# Side-chain swaps in a minibinder for a Blastocatellia glutaredoxin family protein

The target is a glutaredoxin family protein from Blastocatellia.

Target sequence: MQFDSAFPSNAELICSRMLSLMSNRQTDLPKHQVILYTRPGCHLCEEAKREMYAAGCTNEYTLQEINIESDPVLLHRYRNDIPVITINGAEVFRHQVNSEEFQRRIISESGTRS

Starting binder: GPPGYEEYGSSDEALEDVADFIEELADAIDDPGMAGYYLRRVRRYKRAVREGLEEALRRREAKNAAAFSLLSRVLNPFERELEEKIAAQ

A model of the two together, with the target as the first chain:
Amino acid sequence: MQFDSAFPSNAELICSRMLSLMSNRQTDLPKHQVILYTRPGCHLCEEAKREMYAAGCTNEYTLQEINIESDPVLLHRYRNDIPVITINGAEVFRHQVNSEEFQRRIISESGTRS
Amino acid sequence: GPPGYEEYGSSDEALEDVADFIEELADAIDDPGMAGYYLRRVRRYKRAVREGLEEALRRREAKNAAAFSLLSRVLNPFERELEEKIAAQ
Repeated sequence: MQFDSAFPSNAELICSRMLSLMSNRQTDLPKHQVILYTRPGCHLCEEAKREMYAAGCTNEYTLQEINIESDPVLLHRYRNDIPVITINGAEVFRHQVNSEEFQRRIISESGTRS
Repeated sequence: GPPGYEEYGSSDEALEDVADFIEELADAIDDPGMAGYYLRRVRRYKRAVREGLEEALRRREAKNAAAFSLLSRVLNPFERELEEKIAAQ
């Protein structure tokens, strides 16, 4: 019996090939930028974070959490709407996140719209 | 719809075939007179990739979904370049 949990999947090897090809052509294909606007004690924000992790696409994006209490403009803008999630600068969710829809937006839609 | 992903026996075969095609295309993108030929192939591969992505999402196969998504993101600029070459003829 072989131990196969330490080896990359075929999908991961394919991704490595494509990233290598893009690098050799001096073309970058950056990870998606995901921003979660949140604040301490926000139970819905923690649930949204859990839904995003459950989507299983963490290798496709970077997550930045921004505490809206750190900036009066952000607090005024979002205090009644958190969690608010943006992907690549565009707001896509507020109040809650559905795991399947988040994965869909990261993987199938946001990177291909011209 | 048009035929595509069902031509493969597995997601691994589809992923490898599309990746192999992208590598071929990258080497050949500037060959004169070939833009129409490659554009037709790009569009066929994009259909297969879309169908593979849809299946991976239905099955909750996150790594396959990520790979098909990346293949699509790589194919898009090649398609645009080929379209531009044809429009300039």

Every structure and every effect of a sequence change described here comes from prediction, not measurement.

## Helices 1 and 3 of the binder

The first variant is Glu16Ser, in helix 1, where the glutamate only grazes target Asn10, Ile14 and Arg17. With this swap, the target is predicted to find the binder an unchanged partner. Serine still brushes Asn10 and Ile14, so there seems to be little to lose. The starting sequence remains the working design.

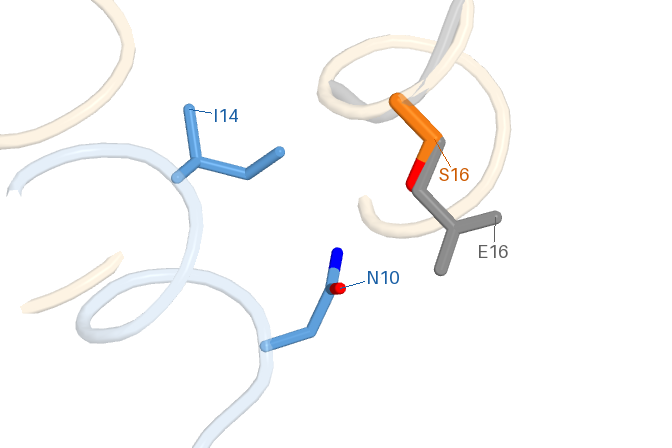
Glu16Ser beside target Asn10 and Ile14, with the old side chain gray, the new one orange and target residues blue. Here and below, any dashes link polar atoms that lie close in one sampled model; the text follows the consensus of the predictions, so the two can differ.

Asn76Gln lengthens a helix 3 side chain that has no stable contact with the target. Predicted binding holds. Glutamine reaches target Gln33, and binder Arg50 and Glu54 meet target Gly89 and Ala90, but these additions bring no clear benefit. Asn76 stays.

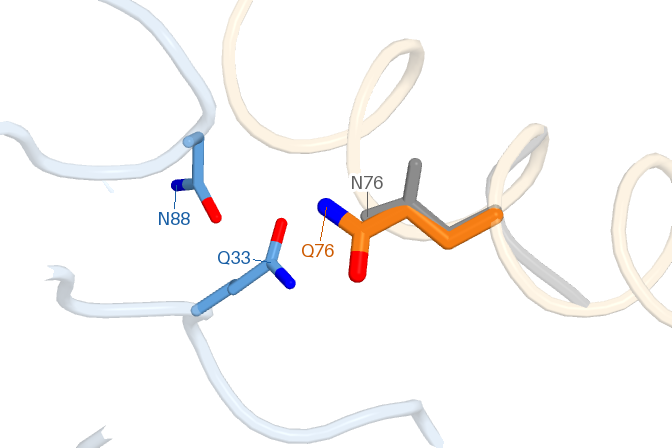
Asn76Gln with target Gln33 and Asn88.

Ala65Arg replaces another helix 3 residue without a steady contact. The computed verdict is an equivalent binder. Arginine lies against target Glu109 and forms a salt bridge with it, perhaps gaining only what it costs to order and desolvate a flexible, charged side chain. The swap is dropped.

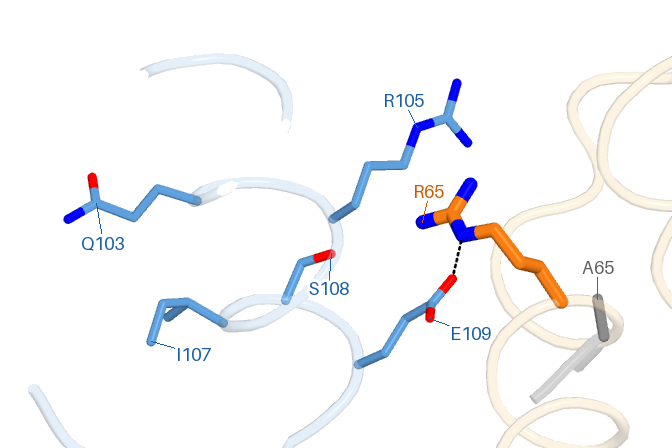
Ala65Arg with target Arg105, Ser108 and Glu109.

Ala62Val enlarges a nearby alanine, also clear of the target. This sequence is predicted to bind about as tightly as before. The binder shifts, bringing its Arg50 and Leu53 against target Gly89 and Ala90, but the valine itself finds no partner. The working design is unchanged.

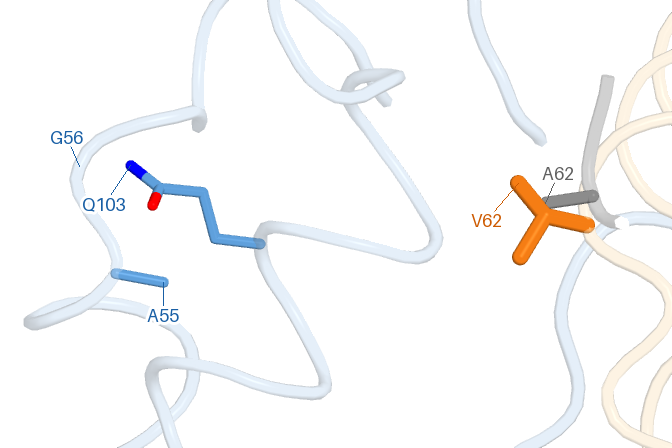
Ala62Val with target Ala55, Gly56 and Gln103.

Ser72Pro alters a helix 3 serine with no lasting target contact. If it is introduced, the target is expected to find the binder a looser partner. Proline skims target Asn88 and binder Arg73 gains a hydrogen bond to target His32, but binder Leu71 loses target Ile14. Proline cannot donate a backbone hydrogen bond and probably distorts this helix, so Ser72 stays.

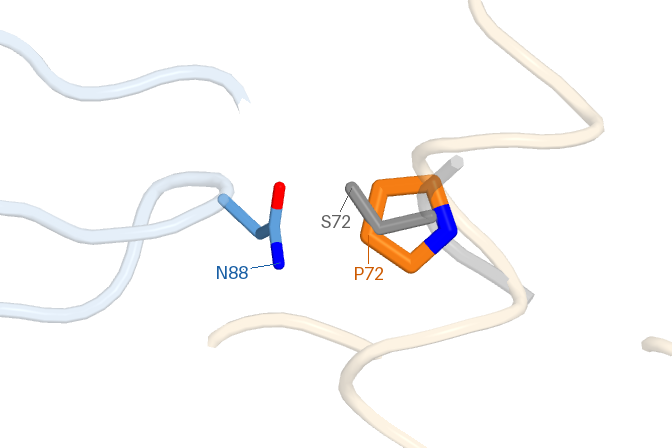
Ser72Pro with target Asn88.

Glu23Asp shortens a helix 1 residue that forms a salt bridge with target Arg17 and rests on Leu21. Binding holds in the prediction. Aspartate keeps the bridge and gives up Leu21, while binder Glu81 pairs with target Arg25. The extra reach of glutamate appears dispensable, though the swap is not adopted.

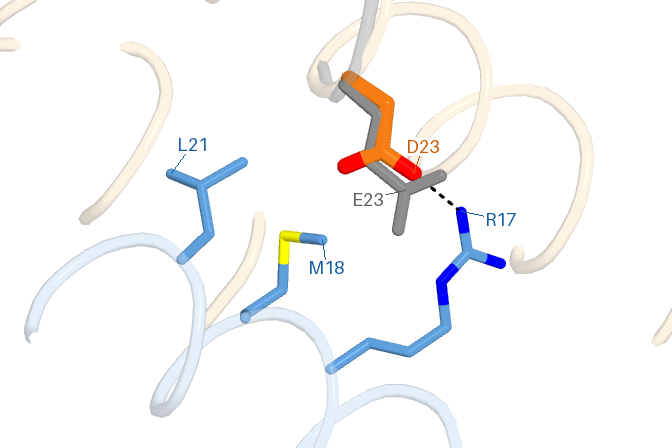
Glu23Asp with target Arg17, Met18 and Leu21.

## Helix 2 and the target's strands

Leu57Arg changes a helix 2 leucine that makes no consistent contact with the target. The computed verdict is a greatly improved binder. Arginine hydrogen-bonds to the backbone of target Ile87 and Ala90, lies against Val92 and Arg105, and forms a salt bridge with Glu109. Binder Arg50 also settles onto target Gly89 and Ala90.

The likely reason is that arginine has both the length to reach this site and the hydrogen-bond donors to satisfy backbone carbonyls, which leucine lacks. Together with the salt bridge, this apparently outweighs the nearby positive charge of target Arg105. This variant becomes the working design.

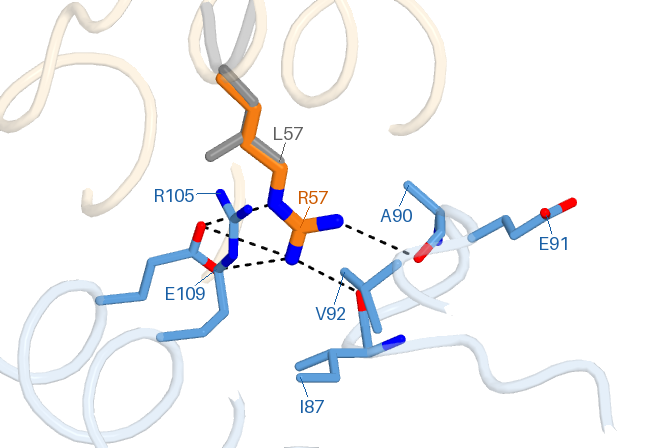
Leu57Arg with target Ile87, Ala90, Val92, Arg105 and Glu109.

## Helix 3 and the binder's N-terminal loop

The next variant combines Gly4Pro, Ala62Arg and Leu70Val. Gly4, in a loop, and Ala62 have no steady contacts, while Leu70 in helix 3 sits on target Cys15, Met18 and Leu29. The sequence is predicted to bind more tightly. Pro4 stays off the target, Arg62 grazes target Ser108, and Val70 keeps the leucine's partners. Binder Ala67 gains target Ile14, and binder Arg73 gains hydrogen bonds to the backbone of target Glu109 and Ser110. Helix 3 may seat more closely, but no single swap can be credited. All three enter the working design.

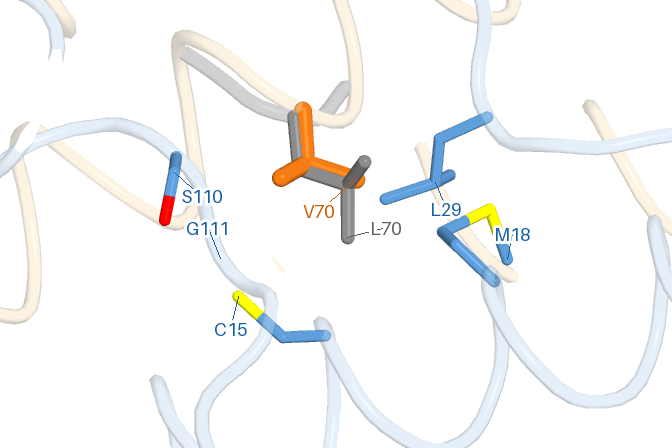
Leu70Val with target Cys15, Met18 and Leu29.

Pro77Tyr replaces a helix 3 proline that rests on target Pro30. With this swap, the target is expected to find the binder a tighter partner. Tyrosine keeps Pro30 and also reaches target Met22. Its broad ring probably covers more of this nonpolar surface, and removing a proline may also ease the helix. Tyr77 is carried forward.

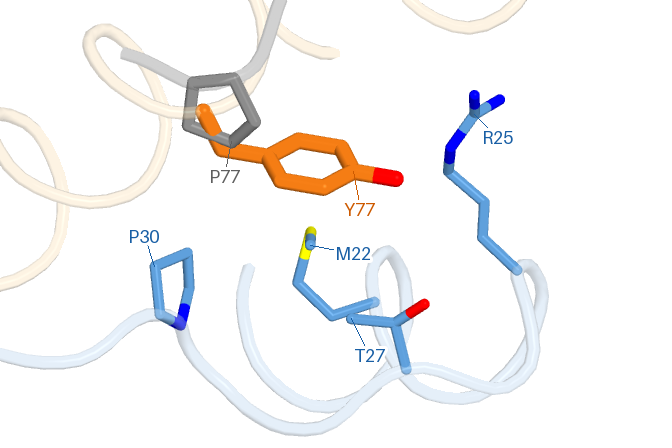
Pro77Tyr with target Met22, Arg25, Thr27 and Pro30.

## Contacts along the target's helices

Ala26Ser adds a hydroxyl to a helix 1 alanine that now lies against target Leu21. Predicted binding holds. Serine makes the same contact and adds no hydrogen bond to the target, suggesting that either small residue fits. Ala26 stays.

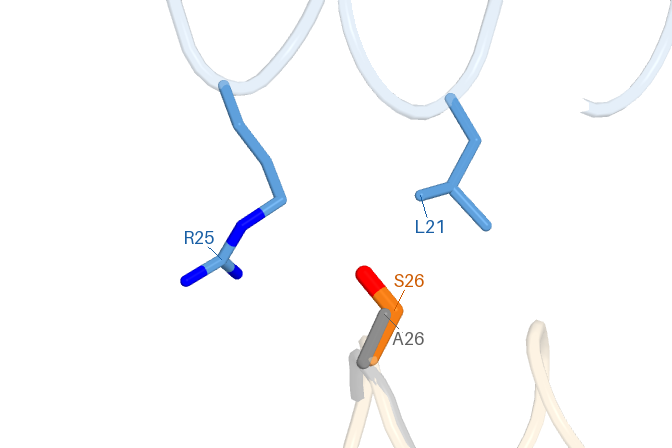
Ala26Ser with target Leu21 and Arg25.

Ser69Leu replaces a helix 3 serine that hydrogen-bonds to target Glu109. The computed verdict is a severely impaired binder. Leucine loses that bond and contacts target Ile107 instead, while binder Arg50 and Leu53 come away from the target's Gly89–Ala90 segment. A bulky nonpolar group here probably both deprives Glu109 of a partner and displaces helix 2. The working design keeps Ser69.

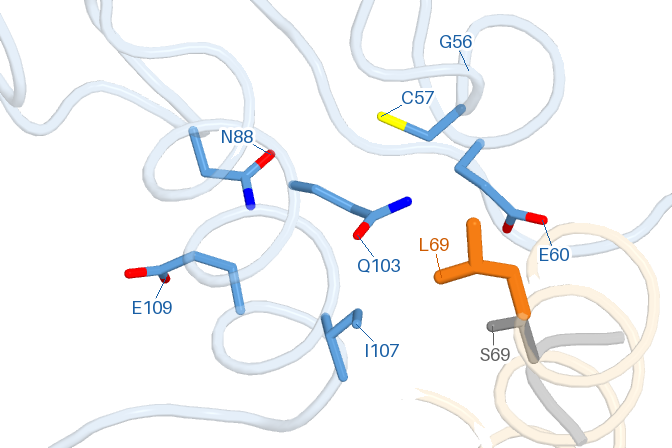
Ser69Leu with target Asn88, Ile107 and Glu109.

Glu23Met removes the charge from the helix 1 residue that pairs with target Arg17 and touches Leu21. The sequence is predicted to bind with much the same strength. Methionine keeps Leu21, but the salt bridge disappears, as does one that binder Glu16 now makes with Arg17. These pairs seem to contribute little, perhaps because binder Asp20 also serves that arginine. Glu23 is retained.

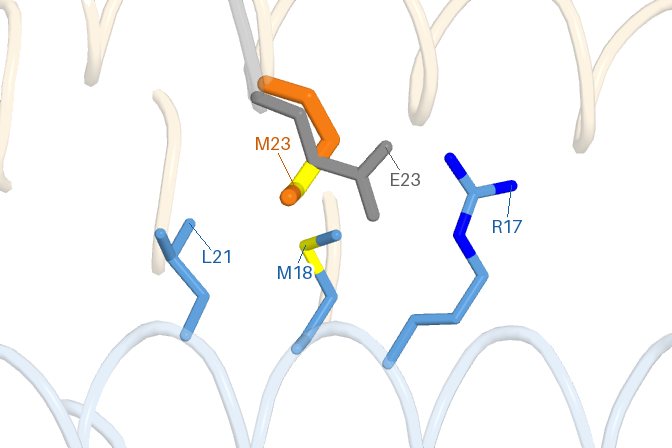
Glu23Met with target Arg17, Met18 and Leu21.

Asp12Tyr changes a helix 1 aspartate that lies against target Asn10 and hydrogen-bonds to it. If the swap is made, the target is expected to find the binder an unchanged partner. Tyrosine keeps the contact without the hydrogen bond, so that bond is probably minor or offset by the ring's packing. Asp12 stays.

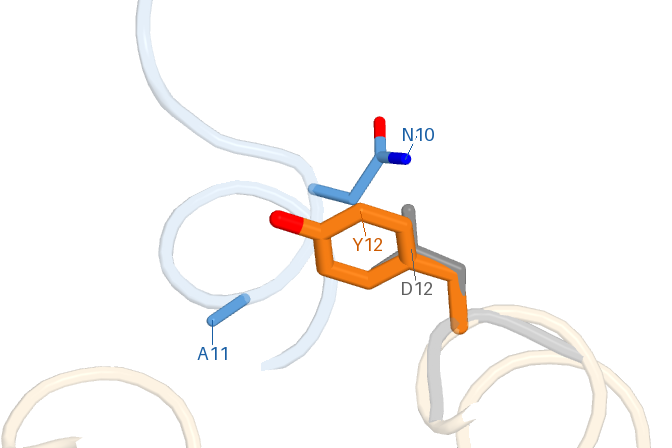
Asp12Tyr with target Asn10 and Ala11.

Glu16Trp, Ala19Ser and Glu23Met come together in helix 1. Both glutamates form salt bridges with target Arg17, Glu23 also touches Leu21, and Ala19 sits on Ile14. Modelled binding holds. Trp16 spreads over target Asn10, Leu13, Ile14 and Arg17 and hydrogen-bonds to Asn10. Ser19 keeps Ile14 and hydrogen-bonds to Arg17, while Met23 lies on Arg17 and Leu21. The new contacts may simply balance the lost ones, and none of the swaps is kept.

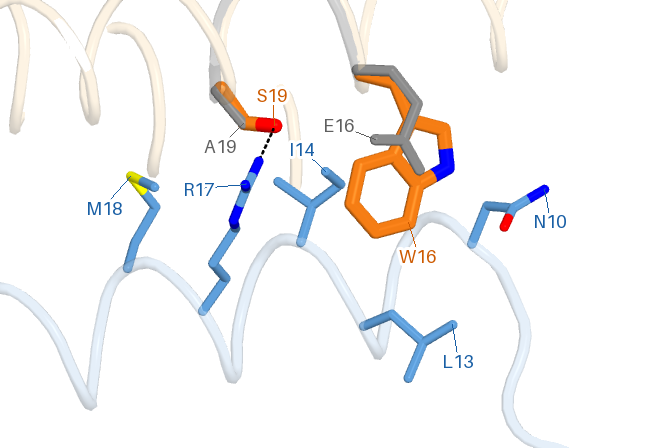
Glu16Trp and Ala19Ser with target Asn10, Leu13, Ile14 and Arg17.

Ala66Val enlarges a helix 3 alanine that sits against target Glu109. The computed verdict is an impaired binder. Valine still touches Glu109, but binder Ala65 loses that residue and binder Arg57 no longer lies against target Arg105. The branched side chain probably holds the surfaces apart, and valine also favors a helix less than alanine does. Ala66 stays.

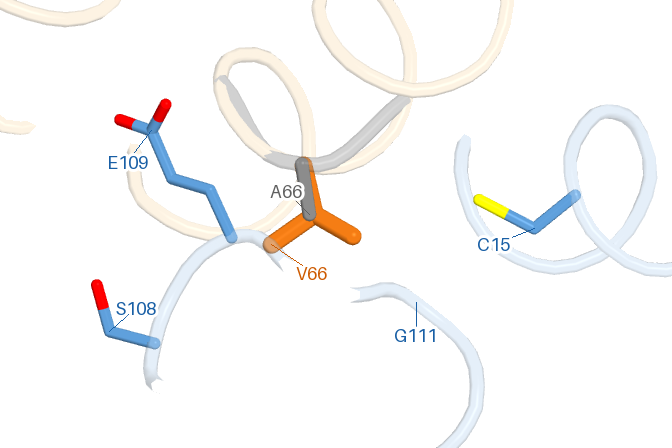
Ala66Val with target Cys15, Ser108 and Glu109.

Leu15Phe and Glu16Ala in helix 1 are combined with Ala67Thr in helix 3. Leu15 and Ala67 both rest on target Ala11 and Ile14, and Glu16 pairs with target Arg17. This sequence is predicted to bind more loosely. Phe15 keeps only Ile14, Ala16 scarcely reaches the target, and Thr67 adds target Cys15. Binder Lys63 loses its packing against target Glu12, as does binder Arg57 against target Arg105. Crowding around Ala11 and Ile14 is plausible, given that other changes at position 16 are tolerated, but the effects cannot be separated. All three are dropped.

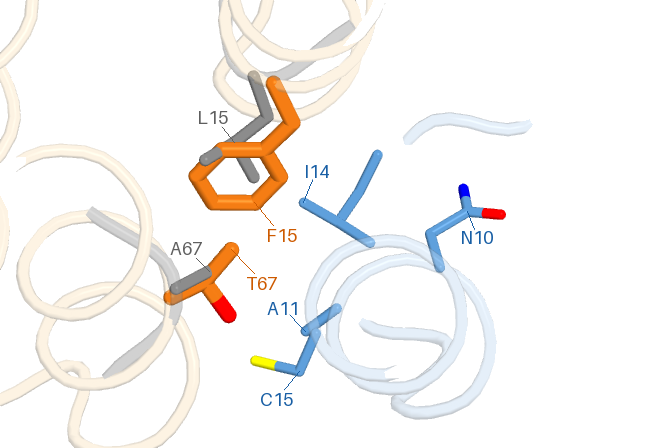
Ala67Thr and Leu15Phe with target Asn10, Ala11, Ile14 and Cys15.

Ile22Gln puts a polar residue in place of a helix 1 isoleucine that touches target Met18. With this swap, the target is expected to find the binder an unchanged partner. Glutamine still lies against Met18, presumably through the nonpolar part of its side chain. The working design keeps Ile22.

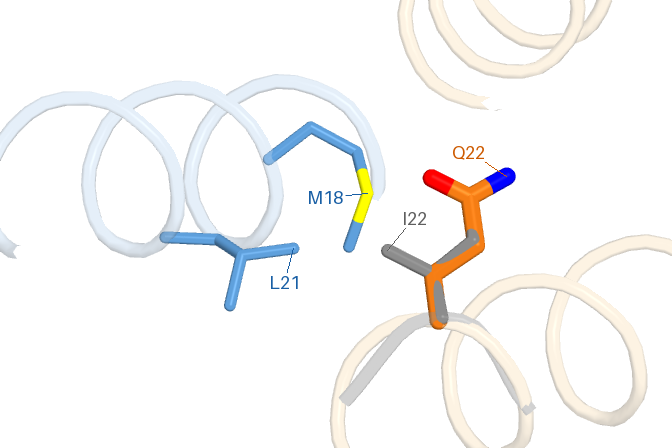
Ile22Gln with target Met18 and Leu21.

## The whole interface

The best design carries Gly4Pro, Leu57Arg, Ala62Arg, Leu70Val and Pro77Tyr. It is predicted to bind far better than the starting sequence, and its interface is modelled with confidence.

Final binder: GPPPYEEYGSSDEALEDVADFIEELADAIDDPGMAGYYLRRVRRYKRAVREGLEEARRRRERKNAAAFSVLSRVLNYFERELEEKIAAQ

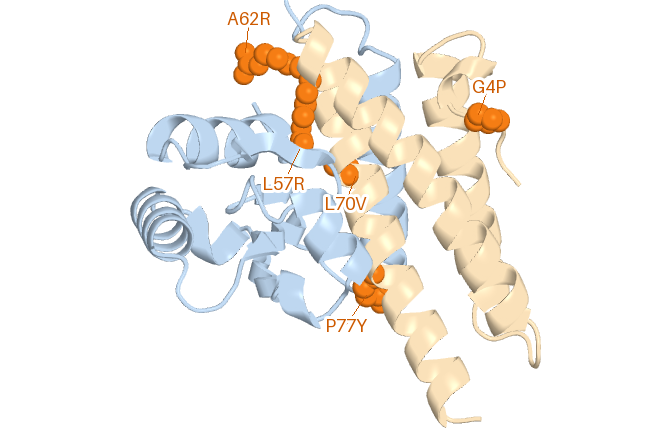
The final complex, with the target pale blue, the binder pale orange and side chains that differ from the start as orange spheres.

The predictions favor, above all, an arginine at binder position 57, where it reaches the backbone of target Ile87 and Ala90 and pairs with Glu109. Around that glutamate they favor small binder residues: serine at 69 to supply a hydrogen bond, and alanine at 66. Binder Arg73 adds hydrogen bonds to the backbone of target Pro30, Glu109 and Ser110, although it is never swapped.

Along the target's nonpolar stretch of Ala11, Ile14, Cys15, Met18 and Met22, the favored design places Leu15, Ala67, Val70, Leu71 and Val74, with Tyr77 spanning target Met22 and Pro30. Of these, only the tyrosine's predicted benefit is shown in isolation. Binder positions 12, 16, 22, 23 and 26 accept the alternatives tried, and extra contacts there bring no clear predicted gain.

The predictions argue against leucine at 69, valine at 66 and proline at 72, and more tentatively against enlarging positions 15 and 67 together. They favor an unbroken helix 3 that sits close to the target, with longer side chains where there is a specific partner to reach.